Mutations in a minibinder against an IS200-like transposase

A tryptophan on a short helical stretch was the most distinctive residue of the site on the target, a bacterial Transposase IS200-like domain-containing protein. Near it lay a valine, a proline and several charged side chains. All structures and outcomes described here were computed, and none came from an experiment.

Target sequence: MDRQLAPEVREALLGRWEPLYRSQLHYLVTWSTRGRRPVLKDRHVRSLQQLVRQASDERGYTLVDVMVAADHVHVLLALKPSQSVATAVRELKGRSGLELLALHPELRVWLRGNLVWDERYAVETVSTARIERVRERLRALHAPPDELAAAS

Starting binder, 67 residues: MRFDFESPEEVERALRRESPDAAEEWERFKARVYRDDPSLSDADVLQGFLQALVARGLPDLVRRLLR

Co-folded model of the target and the binder:
Amino acid sequence: MDRQLAPEVREALLGRWEPLYRSQLHYLVTWSTRGRRPVLKDRHVRSLQQLVRQASDERGYTLVDVMVAADHVHVLLALKPSQSVATAVRELKGRSGLELLALHPELRVWLRGNLVWDERYAVETVSTARIERVRERLRALHAPPDELAAAS
Amino acid sequence: MRFDFESPEEVERALRRESPDAAEEWERFKARVYRDDPSLSDADVLQGFLQALVARGLPDLVRRLLR
Repeated sequence: MDRQLAPEVREALLGRWEPLYRSQLHYLVTWSTRGRRPVLKDRHVRSLQQLVRQASDERGYTLVDVMVAADHVHVLLALKPSQSVATAVRELKGRSGLELLALHPELRVWLRGNLVWDERYAVETVSTARIERVRERLRALHAPPDELAAAS
Repeated sequence: MRFDFESPEEVERALRRESPDAAEEWERFKARVYRDDPSLSDADVLQGFLQALVARGLPDLVRRLLR
């Protein structure tokens, strides 16, 4: 179940004792490109995955996974009680859009305005027991068909 | 925002005169776009490039290109 995750991520998902508490707070965050237009190409997907990971590391968020399609992003986070979901989304979504355009200005050819992302986002909690199944489902939705067949 | 121009070729010539560095950026920009979608017209690609220049804080350059 958890053998594809780094040890520190697995520990965070299972809960680690802080001095006064232990927490298991997991969120699936989703946002779309503006107008849900499928503008993200492979190079943008690779950059975005790195940008979200870098921003998470800098902010101290535990990034369980990030999955990117041509028209939307899923981010699976484990947060501490002291960390705001709204702040985490603002940081990851807002910075990634700006930094993506700085690295890939040609992306504007497919955008109709100045913004990569739709202004809205969705957040839901995910139980610890469901994390790996959610990851597998989302990865299957974003994988080429031959990668799906390999996991018999 | 959309920009009006009659000919992408005239804008390209103006770009080379006004800013050789921006002209080099234009060629790399075109190459990246056409690698992904070779069916786009030069005019559509140029629209995106001009919008990128404005977003970088270079609206005066764009105005000179389009006079």

The binder's second helix, carrying Phe29, Arg32, Val33 and Asp36, faced the site and led through a loop into the third helix. Each mutant was made from, and compared with, the best design so far.

The mutation p.Phe29Tyr added a hydroxyl to a binder ring that rested against target Pro105, Glu106 and Val109. Predicted binding was far weaker. No reliable bound arrangement emerged, perhaps because the hydroxyl lacked room or a polar partner.

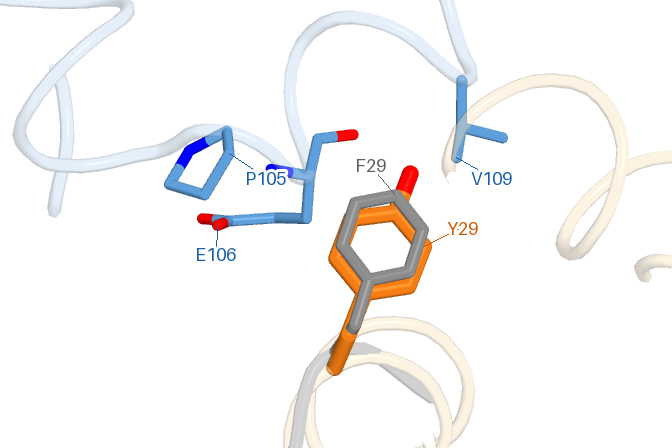
Binder p.Phe29Tyr overlaid on the earlier pose, with the old side chain gray, the new one orange, and target Pro105, Glu106 and Val109 blue. Here and below, any dashes link polar atoms that lie close in one sampled model; the discussion ignores those that don't recur across predictions.

In the binder's third helix, p.Gly48Phe replaced a glycine that grazed target Arg108 and Val109. The mutant ranked far lower and could not be placed with confidence. A bulky ring probably kept the helix from approaching the target.

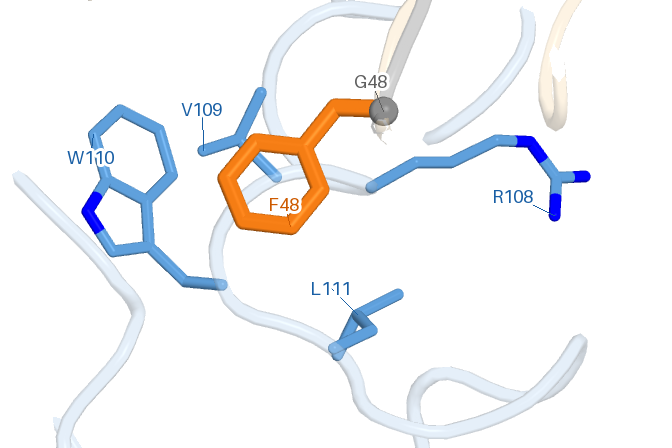
Binder p.Gly48Phe on the earlier pose, beside target Arg108, Val109, Trp110 and Leu111.

With p.Asp21Ala, the binder's second helix lost a charge that had no lasting contact with the target. Predicted affinity was essentially unchanged. Alanine made no steady contact either, as expected away from the interface, and was not kept.

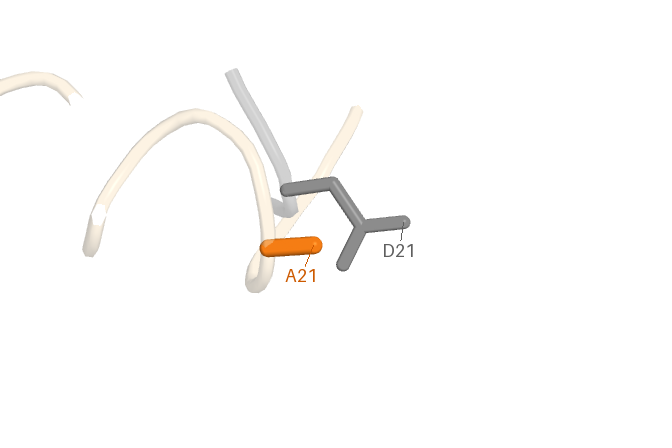
Binder p.Asp21Ala, with no target residue near enough to show.

The pair p.Val33Asn + p.Gln51Asp changed a valine lying against target Val109 and Trp110 and a third-helix glutamine that brushed target Arg108. A large predicted loss followed, with no dependable complex. A polar amide plausibly suited the hydrophobic patch poorly, although this mutant could not separate the two mutations.

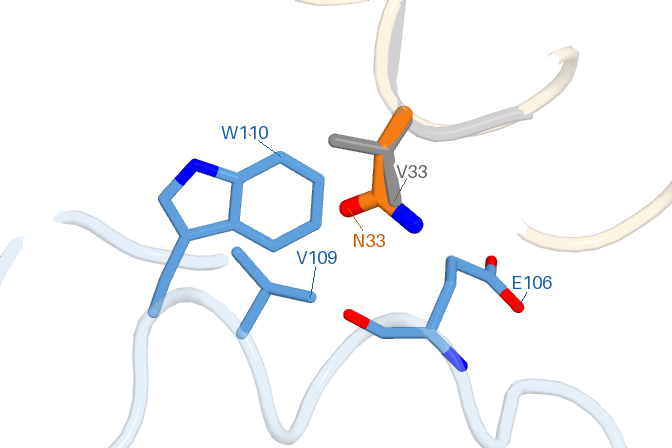
Binder p.Val33Asn on the earlier pose, with target Glu106, Val109 and Trp110.

Next, p.Val33Met lengthened the binder side chain facing target Val109 and Trp110 while keeping it nonpolar. Predicted affinity was much lower, and the binder's placement was uncertain. Hydrophobic character alone was apparently not enough here.

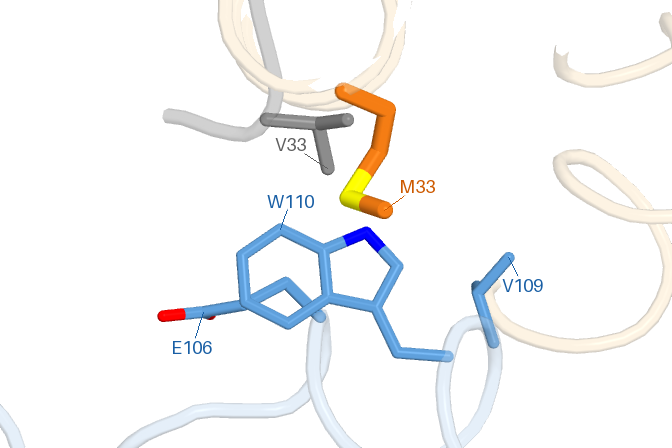
Binder p.Val33Met near target Glu106, Val109 and Trp110.

In the binder's loop, p.Leu40Ala shortened a leucine that leaned on target Trp110. The mutant ranked about level and was not carried forward. Alanine no longer held that contact, which suggested that leucine had contributed little.

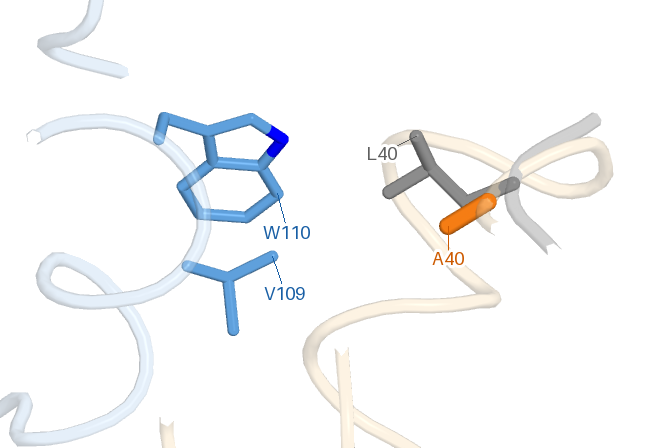
Binder p.Leu40Ala beside target Val109 and Trp110.

The double mutant p.Arg32His + p.Gly48Asp altered the arginine that formed a salt bridge with target Glu106 and the glycine next to target Arg108 and Val109. Predicted binding was much weaker, with no trustworthy pose. The shorter, mostly neutral histidine may have lost the bridge, or the aspartate may have crowded the interface.

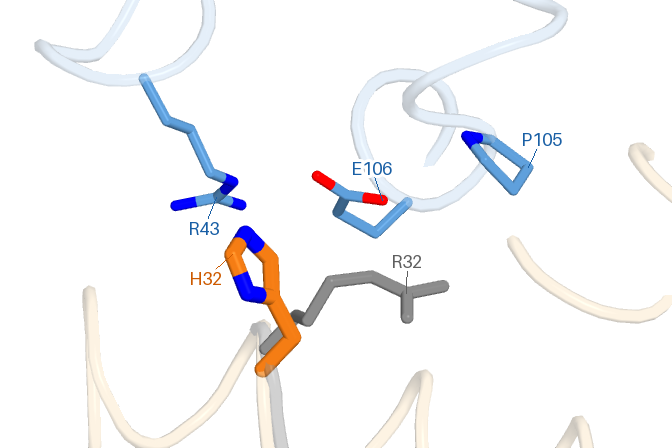
Binder p.Arg32His on the earlier pose, with target Arg43, Pro105 and Glu106.

The mutation p.Val33Ile added one carbon to the binder's valine against target Val109 and Trp110. The predicted loss was large, and no convincing complex formed. Since isoleucine retained valine's branching and hydrophobicity, a tight limit on size seemed likely.

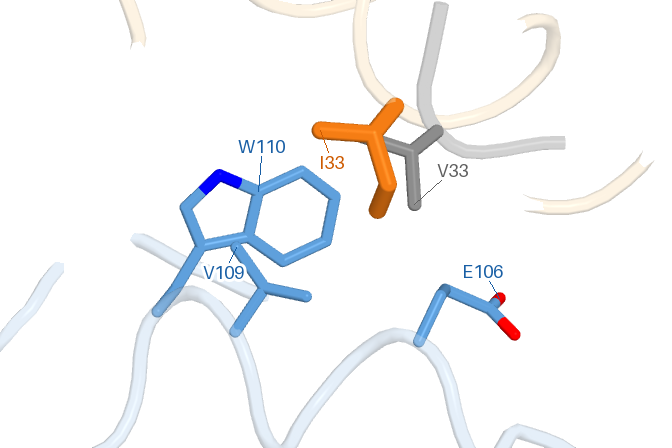
Binder p.Val33Ile facing target Glu106, Val109 and Trp110.

With p.Phe29Val, a small branched side chain replaced the ring covering target Pro105, Glu106 and Val109. This mutant ranked far lower. Its position on the target was unresolved, and valine was probably too short to span those residues.

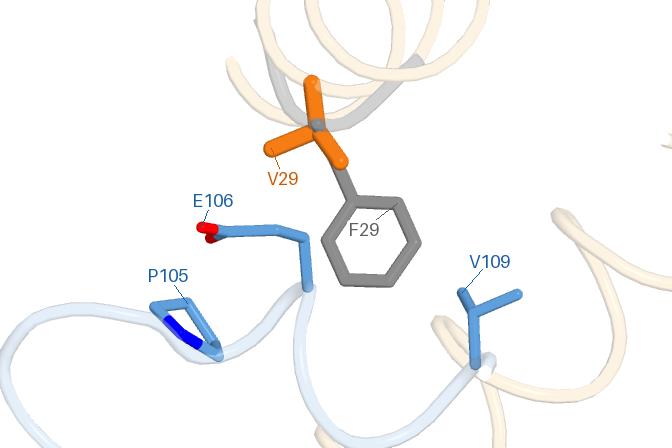
Binder p.Phe29Val on the earlier pose, near target Pro105, Glu106 and Val109.

In p.Asp36Gly + p.Gly48Asn, one mutation removed an aspartate that touched target Lys41 and Trp110 and paired with target Arg43, while the other replaced the glycine skimming target Arg108 and Val109. Predicted affinity was far lower, without a reliable pose. A lost salt bridge, a helix loosened by glycine and crowding by asparagine were all possible causes.

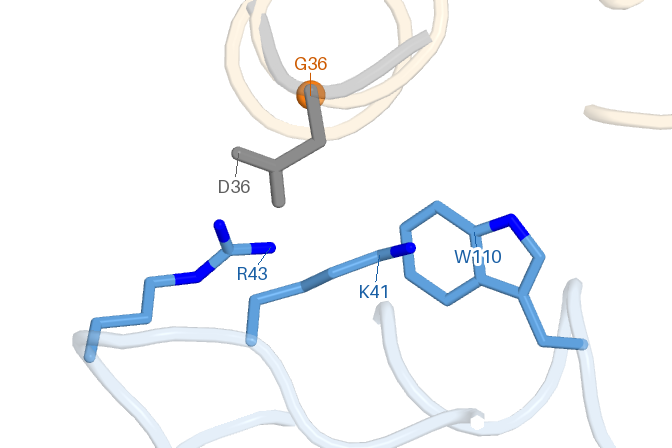
Binder p.Asp36Gly on the earlier pose, with target Lys41, Arg43 and Trp110.

The mutant p.Phe29Ile + p.Leu40Ile substituted isoleucine for both the ring on target Pro105, Glu106 and Val109 and the leucine on target Trp110. It gave a large predicted loss and no settled placement. The earlier single mutants pointed to binder position 29 as the likelier cause, though neither mutation was tried alone.

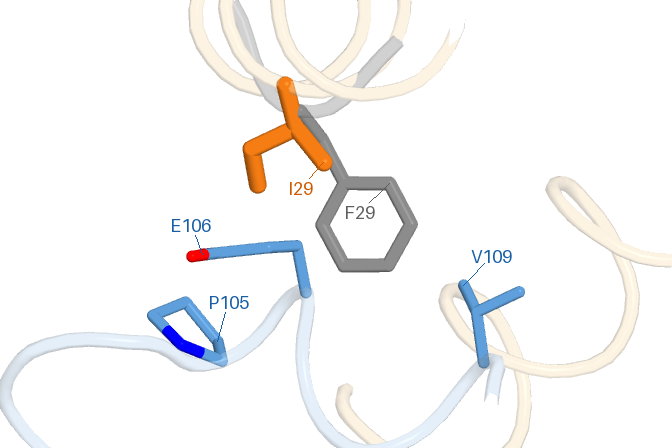
Binder p.Phe29Ile on the earlier pose, beside target Pro105, Glu106 and Val109.

Two binder acids were exchanged in p.Asp36Tyr + p.Asp44Met: the partner of target Arg43, and a third-helix residue lightly touching target Val109. Predicted binding was far weaker. The complex was too uncertain to interpret, but tyrosine could not have supplied the aspartate's charge pairing.

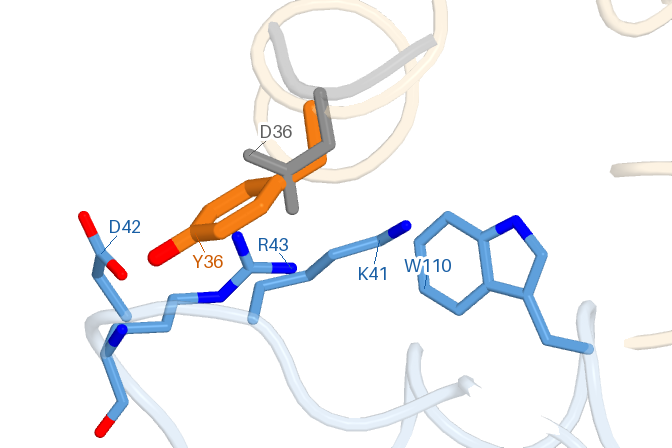
Binder p.Asp36Tyr on the earlier pose, with target Lys41, Asp42, Arg43 and Trp110.

The pair p.Met1Gln + p.Leu40Phe changed the binder's first residue, which had no stable target contact, and the loop leucine against target Trp110. The predicted gain was large, and this became the best design so far, with both mutations kept. Binder Phe40 lay against target Val109 as well as Trp110, and binder Val45 now also met that valine, whereas binder Gln1 only grazed target Asn114. The broader ring may have covered the hydrophobic patch more fully, but this mutant alone could not assign the credit.

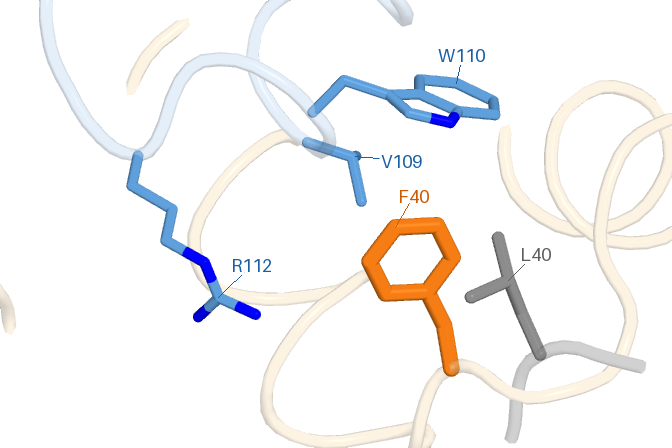
Binder p.Leu40Phe near target Val109, Trp110 and Arg112.

On this new background, p.Asp36Tyr by itself replaced the aspartate that bridged to target Arg43 and touched target Trp110. Predicted affinity was much lower, and no credible pose was found. Every mutant lacking this aspartate had fared similarly, consistent with a need for a compact acid opposite the arginine.

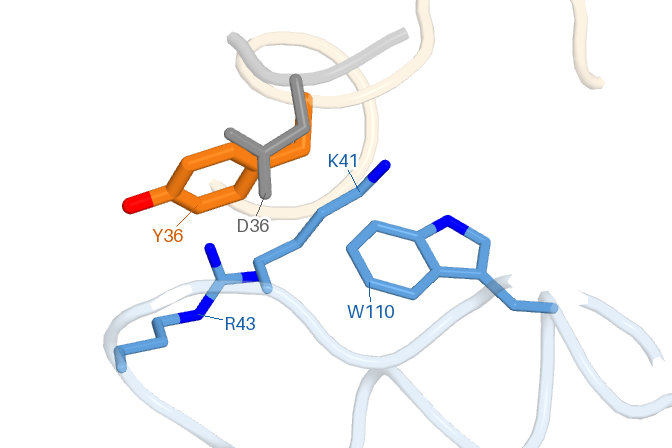
Binder p.Asp36Tyr beside target Lys41, Arg43 and Trp110.

In the third helix, p.Ala52Thr enlarged a binder alanine that just reached target Pro105 and Arg108. Predicted binding was stronger, making this the best design so far. Threonine settled against the proline and formed a hydrogen bond with the arginine. With both a methyl and a hydroxyl, it probably suited this partly polar edge of the site.

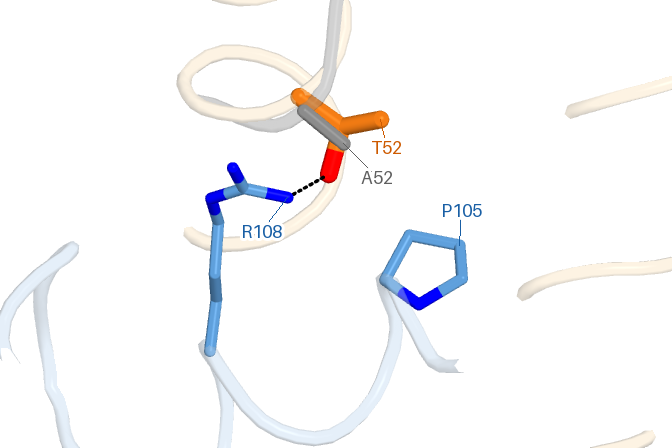
Binder p.Ala52Thr with target Pro105 and Arg108.

One position earlier, p.Gln51Asp replaced a glutamine in glancing contact with target Arg108, Arg112, Gly113 and Asn114. Predicted affinity stayed about the same, and the mutation was not retained. Aspartate rested against target Asn114, apparently an even trade. This also hinted that p.Val33Asn had caused the loss when the two were combined, although the background differed.

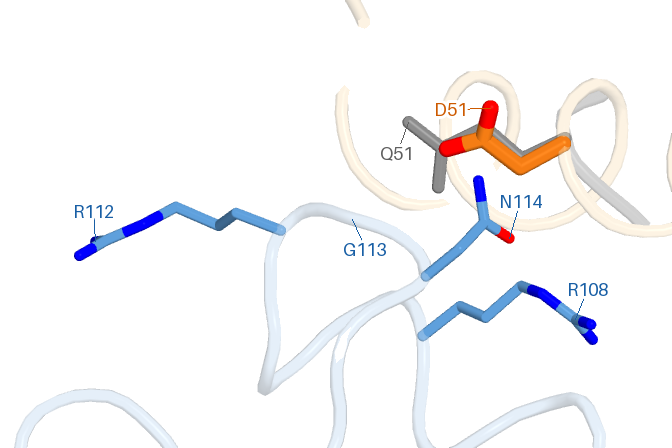
Binder p.Gln51Asp near target Arg108, Arg112, Gly113 and Asn114.

The mutation p.Phe40Leu returned leucine to the binder's loop in place of the ring on target Val109 and Trp110. The mutant ranked far lower. Leucine kept contact with the tryptophan but not the valine. Because binder Gln1 was still present, the result singled out the phenylalanine as the likely source of the earlier joint gain.

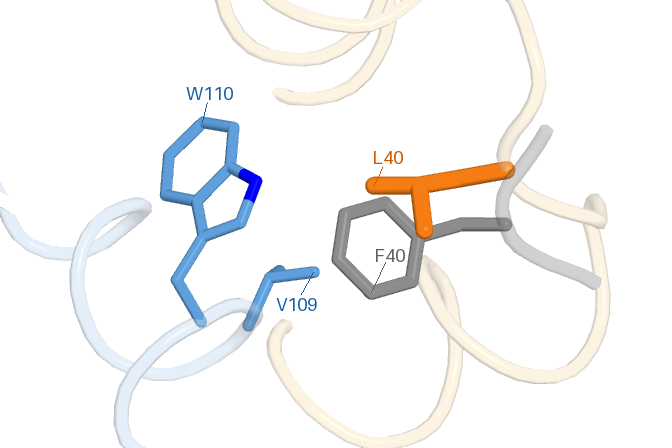
Binder p.Phe40Leu beside target Val109 and Trp110.

The best design overall carried p.Met1Gln + p.Leu40Phe + p.Ala52Thr. It ranked far higher than the starting binder, and its interface was predicted with confidence.

Final sequence: QRFDFESPEEVERALRRESPDAAEEWERFKARVYRDDPSFSDADVLQGFLQTLVARGLPDLVRRLLR

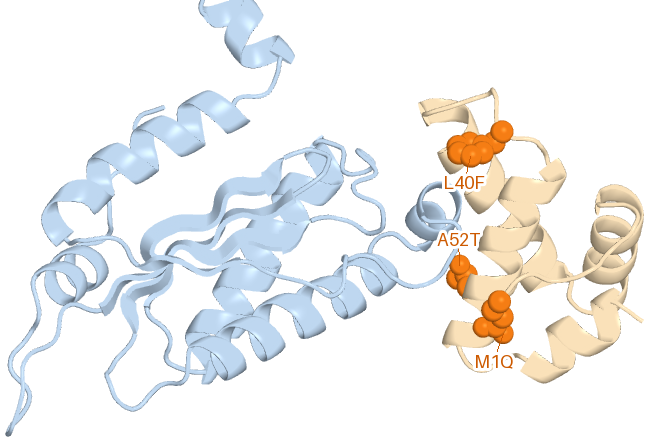
The whole final complex, with the target pale blue, the binder pale orange and side chains differing from the start as orange spheres.

The predictions favored a binder that covered target Pro105, Val109 and Trp110 with closely fitted nonpolar side chains: phenylalanine at binder positions 29 and 40 and a small valine at 33, joined by Val45, which was never mutated. Around that core they favored binder Asp36 opposite target Arg43, and binder Thr52 against target Pro105 with a hydrogen bond to target Arg108. Binder Arg32 kept its salt bridge to target Glu106, though its contribution was never isolated.

The predictions argued against a hydroxylated ring or a branched aliphatic side chain at binder position 29, anything larger than valine at 33, loss of the acid at 36, and leucine in place of the ring at 40. Binder position 48 appeared best left as glycine, while positions 21 and 51 tolerated the single mutations tried without a predicted gain.